Antibody replacements against a MazF family transcriptional regulator

The starting design was an antibody Fv that sat on its target, a MazF family transcriptional regulator from Alphaproteobacteria, using loops from both chains. All structures and binding effects here were computed rather than measured, and the predictions may be mistaken.

Target sequence: MTCKPGILVVVPFPFADLSFRKKRPVLALTFPDRYGDFIGLAITSVPTQENAMHLEPSDLIIGALPLPSWIRLDKVYTLGTESITRELAEVRPDVLVRIIRSTCAIVGLASAVTPL

Starting design: VH: QVQLLESGGKLVKPGGSLRLSCAASGFTISRHLVIWIRQAPGKGLEWISYIDPGNGKTIYADSLMGRFTISRDNAKNSLYLQMNSLRTEDTAVYYCARAPFFPDPDDEDVDEDEHWGQGTLVTVSS VL: DIVMTQSPLSLPVTPGEPASISCRSSQSYQQDRFPAALEWYLQKPGQSPQLLIYLLDDRESGVPDRFSGSGSGTDFTLKISRVEAEDAGVYYCMQLYRDPRTFGGGTKVEIK

Predicted starting complex, target first:
């Protein structure tokens, strides 16, 4: 199992009680670091208008999601690769670039770019 | 507690029309995937239709040949199935079911499980 | 539409023995590392259907661990390690990989 940018993986929810029985998808944004940690975005099947991207089947190059889903561009988590139970899908590279740019804008990239 | 209650099933003649209702309680229907499924007497399950909760796109089983229309009324927290040009083959128990879902990451106390209504019987007969 | 073919149609089982139900799809939408979006349902006599397994092999809340799902490509299996009397009913697979979603034809499990 290889965690890489653009892979949708199934994990126990971050910081949730491990007795919680449902798992959910997360979009990996990074390769694992030397400690086996990666950065991901939460995914929900609850329609979300703000700071979210509706994920369409055509946005995936492989695999599928069982539900209409939204990537929460503002819900950034650090997760261990040991918590990944399976891979579900992979987004297209152009879709991944749009997602990363949108998340960066939310965390202040646009306001952090200093004019002269 | 999550509940789904179908209603509107009755005896109708071939060629007739009927609207089924699915009243939801314990959750907001516009935030979830709720699906119509039917089962003819003594037969298996047949997936019918859903409406995408985000963009409102409707999906139908091809066997319906455009005769059915799904809709939702968010103010009444209800899902509907308008059935036209009914045939004897449409005789079935009609269920609505809420699919399991991936909660909002900020929500802590949600019922994530699938739930079914008890069904409503539609009989199409002369 | 994707056709889901189940076998056997009927499965009599002695209590305490294992059971295995097969589901085959008319198309493959999975590579080796990405399991199919597949669900298993049980309809007990006189009841509405209930979800047992989602995402190929994850159990719904309250489903005993004697139920397990597996599969790849076009071939999927639900196993019951030790059948109990309460497991009687009709089992359905359903694919969620493409719309419209489709159920298999059902497998009736009977307790002898």
């Amino acid at each position: 199992m290889t965690c890489k940018p653009g892979i949708l993986v199934v994990v126990p929810f971050p910081f949730a009680d491990l007795s919680f029985r449902k798992k959910r998808p997360v979009l990996a944004l990074t390769f694992p670091d030397r400690y086996g940690d990666f950065i991901g975005l939460a995914i929900t099947s609850v329609p979300t208008q703000e700071n979210a991207m509706h994920l369409e089947p055509s946005d995936l190059i492989i695999g599928a999601l069982p539900l209409p889903s939204w990537i929460r561009l503002d819900k950034v988590y650090t997760l261990g690769t040991e918590s990944i139970t399976r891979e579900l899908a992979e987004v297209r590279p152009d879709v991944l670039v749009r997602i990363i740019r949108s998340t960066c804008a939310i965390v202040g990239l646009a306001s952090a770019v200093t004019p002269l | 507690q999550v509940q789904l209650l179908e209603s509107g099933g009755k005896l109708v003649k071939p060629g007739g029309s009927l609207r089924l209702s699915c009243a939801a309680s314990g959750f907001t229907i516009s935030r979830h995937l709720v699906i119509w499924i039917r089962q003819a007497p003594g037969k298996g399950l047949e997936w019918i239709s859903y409406i995408d909760p985000g963009n409102g796109k409707t999906i139908y089983a091809d066997s319906l040949m455009g005769r059915f229309t799904i809709s939702r009324d968010n103010a009444k927290n209800s899902l509907y199935l308008q059935m036209n040009s009914l045939r004897t083959e449409d005789t079935a128990v009609y269920y609505c079911a809420r699919a399991p879902f991936f909660p909002d990451p900020d929500d802590e106390d949600v019922d994530e499980d699938e739930h079914w209504g008890q069904g409503t019987l539609v009989t199409v007969s002369s | 539409d994707i056709v889901m073919t189940q076998s056997p149609l009927s499965l009599p089982v002695t209590p305490g023995e294992p059971a295995s139900i097969s589901c085959r799809s008319s198309q493959s939408y999975q590579q080796d590392r990405f399991p199919a979006a597949l669900e298993w349902y049980l309809q007990k006599p006189g009841q509405s259907p209930q979800l047992l397994i989602y995402l190929l092999d994850d159990r719904e809340s309250g489903v005993p661990d004697r139920f397990s799902g597996s599969g790849s490509g076009t071939d999927f299996t639900l196993k019951i390690s030790r059948v109990e009397a309460e497991d009687a009913g009709v089992y359905y697979c359903m694919q969620l990989y493409r719309d419209p979603r489709t159920f298999g034809g059902g497998t009736k499990v009977e307790i002898k």

Numbering is sequential along each chain. In CDR-H3, heavy F102 lay against target P25, T44, S45, P66 and L67, with backbone hydrogen bonds to T44 and S45. Acidic residues from that loop and CDR-L2 met target K22, K23, R24, R72, K75 and R86. CDR-H2 covered target P47 and P68, while CDR-L1 rested near target I62 and E87. Each design was built on the template, meaning the best design so far, and compared with it.

1. Light R33Y + light D58Q had little predicted effect on target engagement. In CDR-L1, the tyrosine gave up salt bridges to target E87 and E90 and only grazed I62. In CDR-L2, the glutamine exchanged a salt bridge to target K23 for a hydrogen bond and side-chain contact. These charge pairs seemed dispensable, and the template was kept.

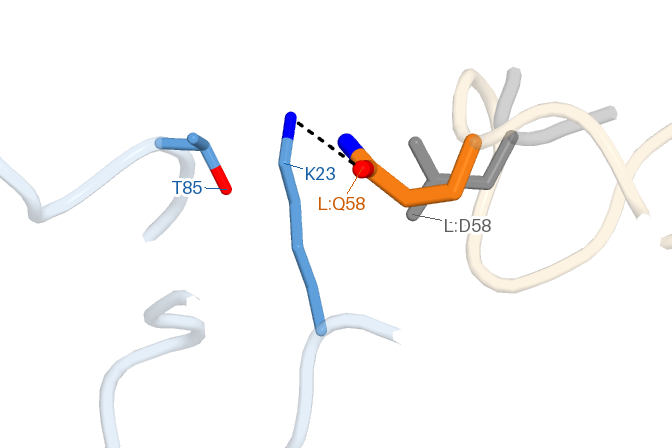
Light D58Q beside target K23 and T85, with the old side chain gray, the new one orange and target residues blue. In every panel, a dashed line is a polar contact in that particular model; a bond that most other predictions lack is treated as absent in the text.

2. With heavy A99F + heavy F102Q, both in CDR-H3, predicted affinity was compromised. Heavy Q102 kept the backbone hydrogen bonds but lost side-chain contact with target S45, P66 and L67, while heavy F99 found no lasting partner. Taking the ring off this nonpolar patch was the likely cost, though the replacements were not separated.

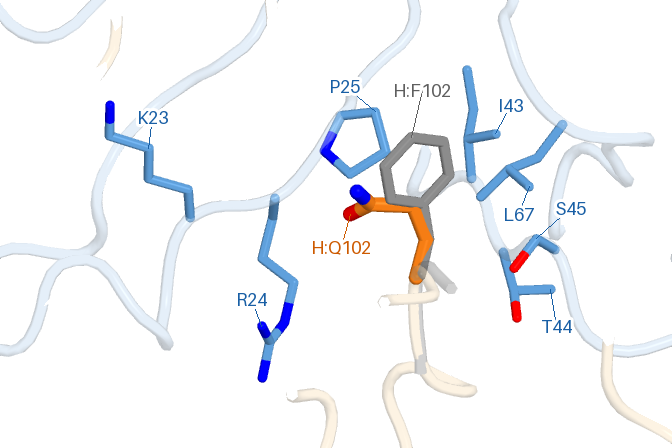
Heavy F102Q among target P25, T44, S45 and L67.

3. Grafting heavy S30G onto the template left its modelled grip about the same. This CDR-H1 serine had only brushed target P47, so there was apparently little to lose.

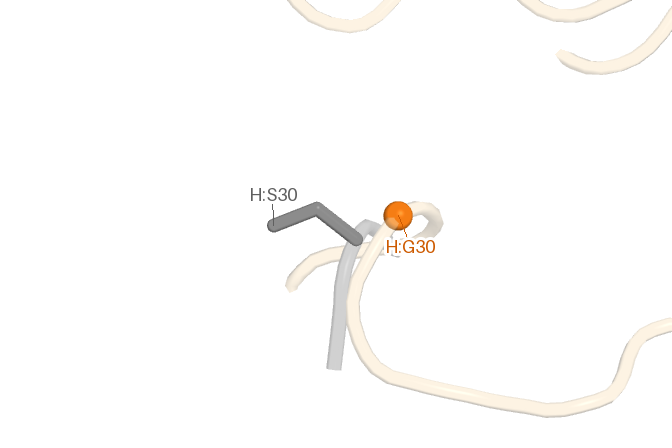
Heavy S30G, with no target residue near enough to be drawn.

4. The heavy F102E + light P35K variant looked like a worse binder than the template in the predictions. Like glutamine, glutamate preserved the backbone hydrogen bonds but let go of target P66 and L67. The CDR-L1 lysine gained contact with target R86 and a backbone hydrogen bond to E87. The shared loss pointed again to the ring, although this design was also a pair.

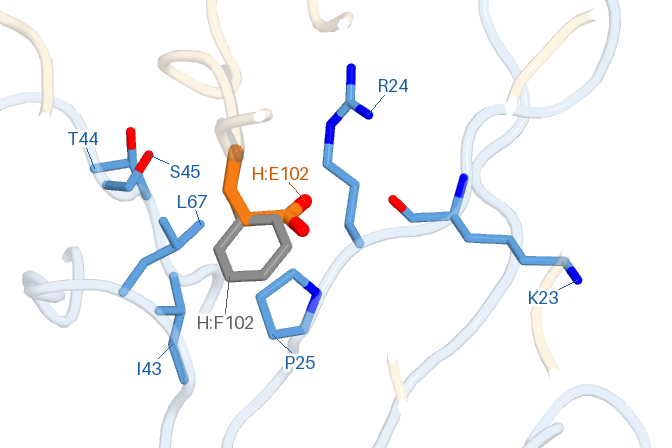
Heavy F102E with target P25, T44, S45 and L67.

5. Heavy N55Q gave computed engagement comparable to the template's. Both amides only skimmed target H54 and E56 from CDR-H2, so the extra length added no real contact.

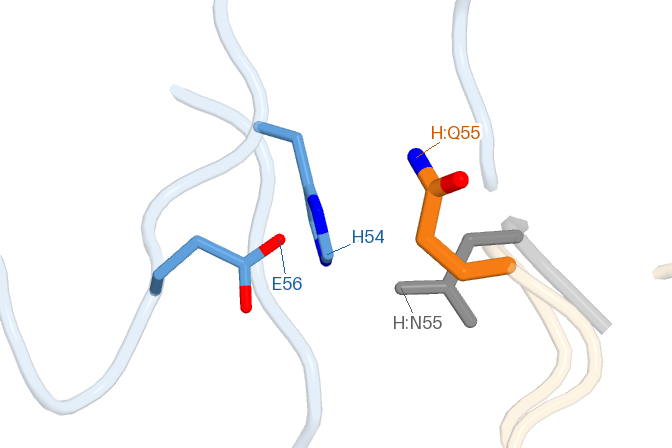
Heavy N55Q near target H54 and E56.

6. For heavy D104S + light L56Q, expected affinity was essentially unaltered. The CDR-H3 serine replaced the salt bridge to target R72 with a hydrogen bond, and its backbone bonded to R24 as well as T44. A small polar residue seemed sufficient there. The CDR-L2 glutamine lost only a marginal contact with target R86.

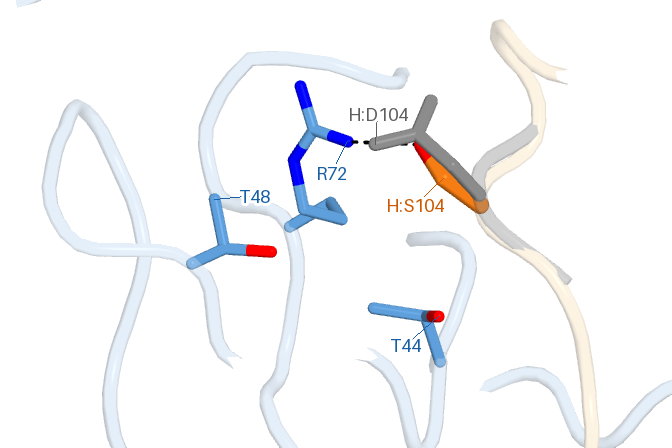
Heavy D104S beside target T44, T48 and R72.

7. Introducing heavy P53L loosened the predicted grip. The CDR-H2 proline had touched target P47 and P68; leucine kept P47 and reached W70 but left P68. The new contact apparently did not repay the lost one.

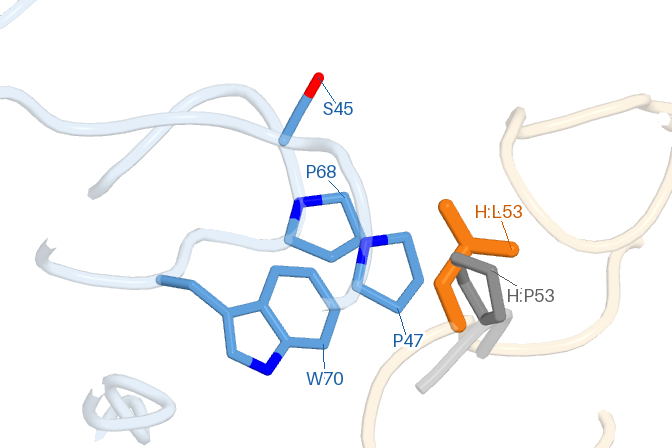
Heavy P53L with target P47, P68 and W70.

8. The heavy N55D variant was predicted to bind neither better nor worse than the template. It put a negative charge near target E56, but this peripheral position was presumably exposed enough for water to soften the repulsion.

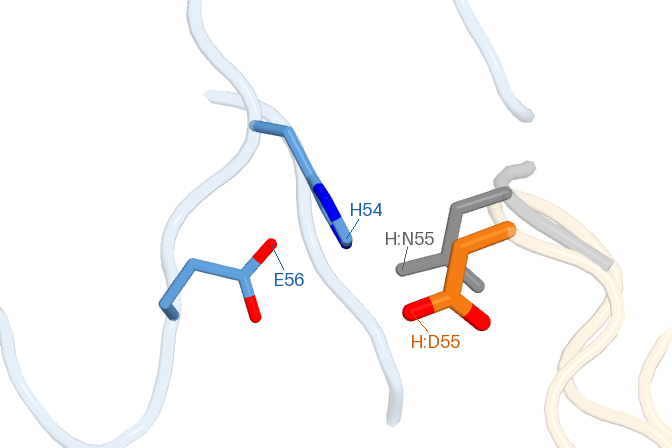
Heavy N55D near target H54 and E56.

9. Heavy P53F + light Y54D left modelled engagement about level. Unlike leucine, phenylalanine reached target W70 while holding both P47 and P68, supporting the idea that P68 mattered. The framework aspartate gave up the tyrosine's contact with target K22, and heavy F102 slipped off target P66 and L67. Gains and losses may have cancelled.

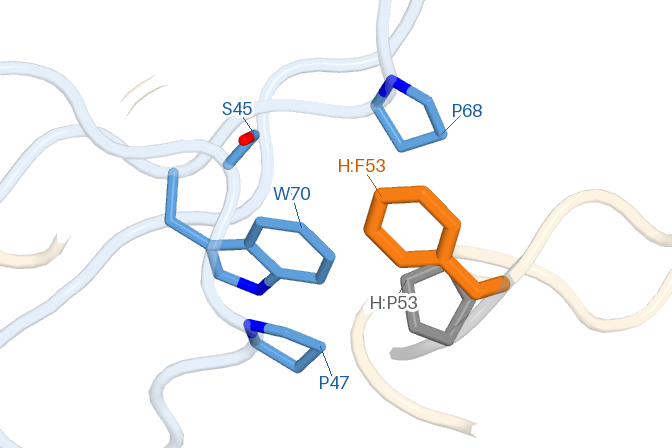
Heavy P53F with target P47, P68 and W70.

10. With light L56N + light E60K, both in CDR-L2, computed affinity fell. The charge reversal removed a salt bridge to target K22, and neither new side chain held a contact. Heavy E112 picked up a salt bridge to that lysine, but heavy F102 lost side-chain contact with target S45 and P66. A positive charge near this basic loop was the likelier culprit, since a similar amide at light 56 had been tolerated in design 6.

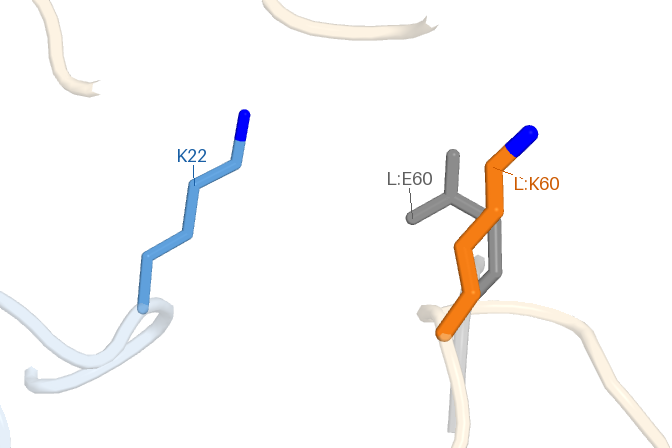
Light E60K and target K22.

11. Adding heavy D106A + light Q31V left the expected grip much as it was. The alanine removed a CDR-H3 salt bridge to target K75, and the valine lost a CDR-L1 contact with target I62. Neither interaction appeared essential.

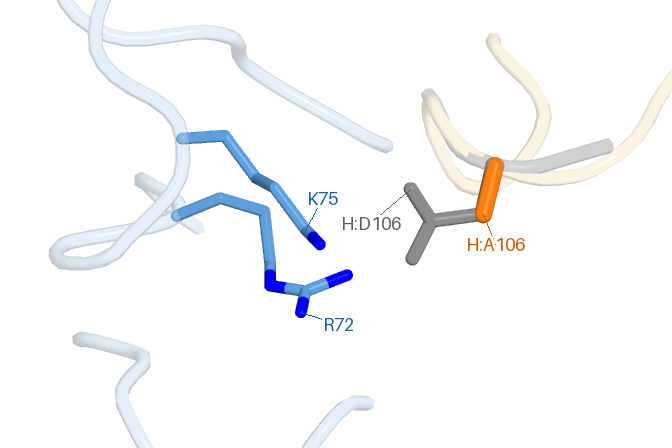
Heavy D106A near target R72 and K75.

12. The light Q30G variant was predicted to bind better and became the template. The CDR-L1 glutamine had made no lasting contact, and glycine only grazed target I62. The contacts did not explain the gain; extra backbone freedom may have helped the loop settle.

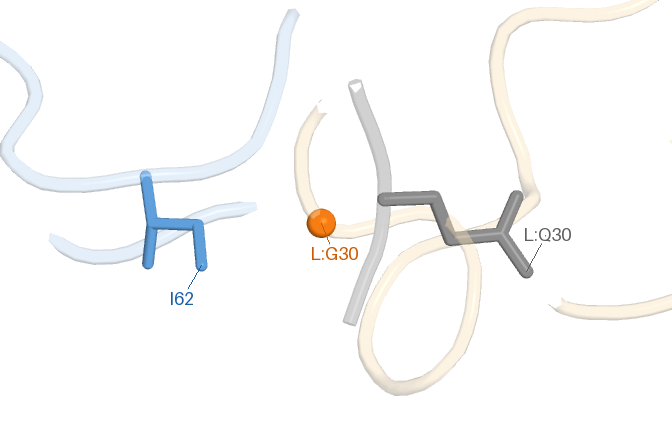
Light Q30G near target I62.

13. Light Y97M reduced predicted engagement relative to the new template. The CDR-L3 tyrosine had rested on target A64, which methionine scarcely reached. A flat ring probably covered this stretch of loop better than a flexible chain.

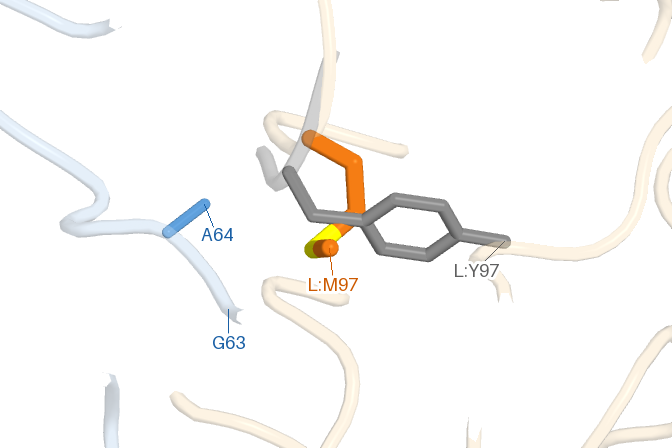
Light Y97M beside target G63 and A64.

14. For light Y29N + light L55D, modelled affinity was weaker. Light 29, in CDR-L1, had no lasting contact in either form. The CDR-L2 aspartate gained a salt bridge to target R86 but surrendered the leucine's contact with P66, and heavy L33 came away from target L67 and P68. Charge seemed a poor substitute for nonpolar contact, though losing the tyrosine could also have disturbed CDR-L1.

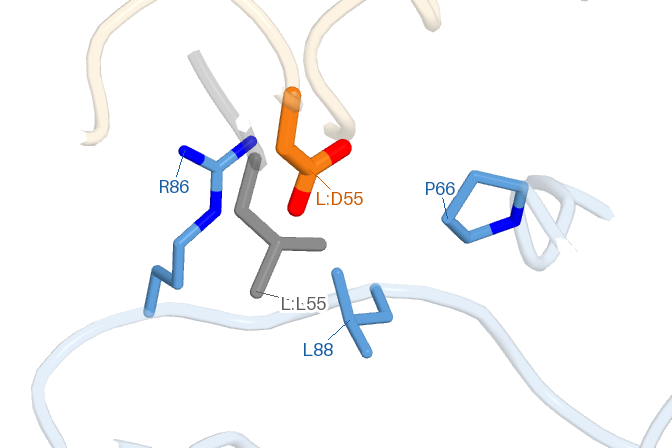
Light L55D with target P66, R86 and L88.

15. Grafting in heavy F101P improved the predicted grip, and this design became the template. Proline gave up the phenylalanine's contact with target V46 and only brushed S45 and L67, but heavy P103 gained a backbone hydrogen bond to target R24. Proline restricts the backbone, so it may have held CDR-H3 in a shape suited to the site.

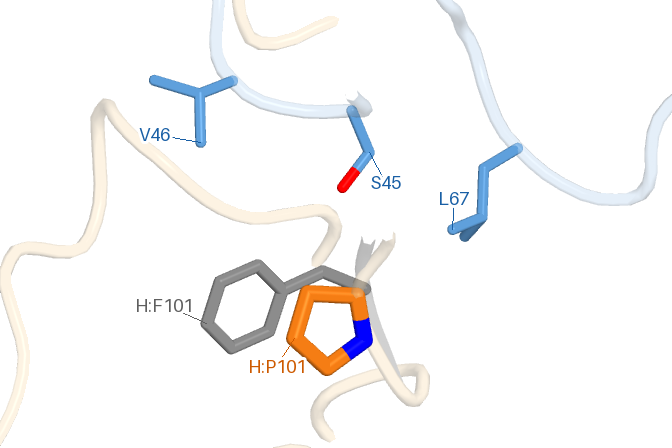
Heavy F101P near target S45, V46 and L67.

16. The heavy P100Y + light P35N variant looked like a better binder in the predictions and took over as the template. The CDR-H3 proline had hardly reached target K22 and L67, whereas tyrosine lay against L67. The asparagine made no lasting contact, but neighboring light F34 gained one with target I7. Either added nonpolar contact could have contributed.

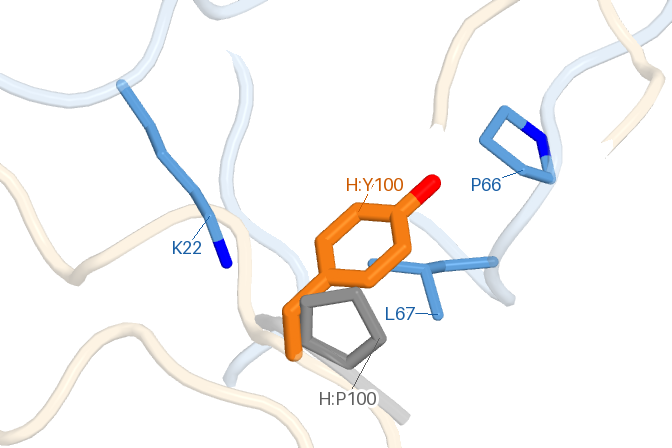
Heavy P100Y with target K22, P66 and L67.

17. Light L55I had little effect on computed engagement, so the template stood. Leucine had touched target V10 and P66; isoleucine kept only V10, while light L56 gained contact with target R86. Aspartate had also lost P66, so staying nonpolar may have mattered more than that particular contact.

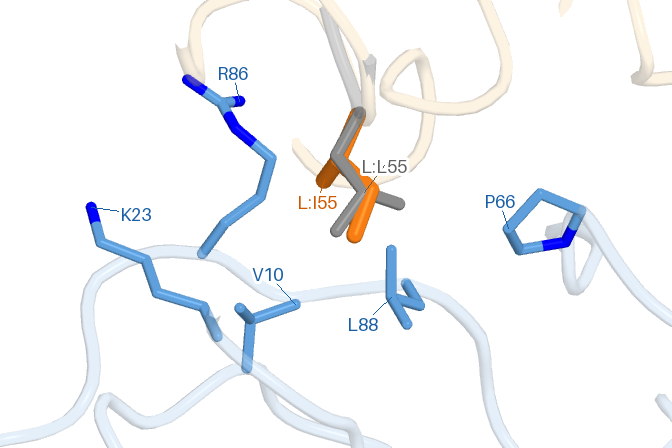
Light L55I among target V10, P66, R86 and L88.

The best overall was design 16, carrying heavy P100Y + heavy F101P + light Q30G + light P35N. It was predicted to bind far better than the start, with a confidently modelled interface.

Final design: VH: QVQLLESGGKLVKPGGSLRLSCAASGFTISRHLVIWIRQAPGKGLEWISYIDPGNGKTIYADSLMGRFTISRDNAKNSLYLQMNSLRTEDTAVYYCARAYPFPDPDDEDVDEDEHWGQGTLVTVSS VL: DIVMTQSPLSLPVTPGEPASISCRSSQSYGQDRFNAALEWYLQKPGQSPQLLIYLLDDRESGVPDRFSGSGSGTDFTLKISRVEAEDAGVYYCMQLYRDPRTFGGGTKVEIK

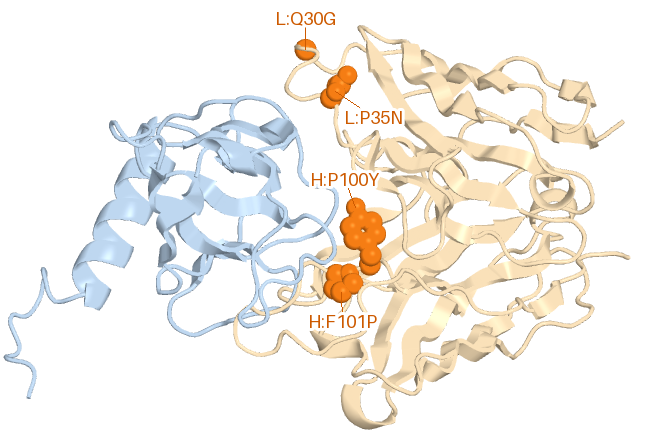
The final complex, with the target pale blue, the binder pale orange and side chains that differ from the start as orange spheres.

For this target, the predictions favored nonpolar cover over the loop from A64 to P68. That meant aromatic rings at heavy 102 and light 97, probably another at heavy 100, an aliphatic residue at light 55, and a residue at heavy 53 that stayed against target P68. They also favored proline at heavy 101 and glycine at light 30, perhaps for loop shape, with the CDR-H3 backbone bonded to target R24, T44 and S45. Salt bridges from heavy 104, heavy 106, light 33 and light 58 appeared negotiable, and heavy 30 and 55 tolerated the replacements tried. The changes to avoid were leucine at heavy 53, methionine at light 97 and, on the evidence of paired replacements, polar side chains at heavy 102, aspartate at light 55 and a positive charge at light 60 near target K22.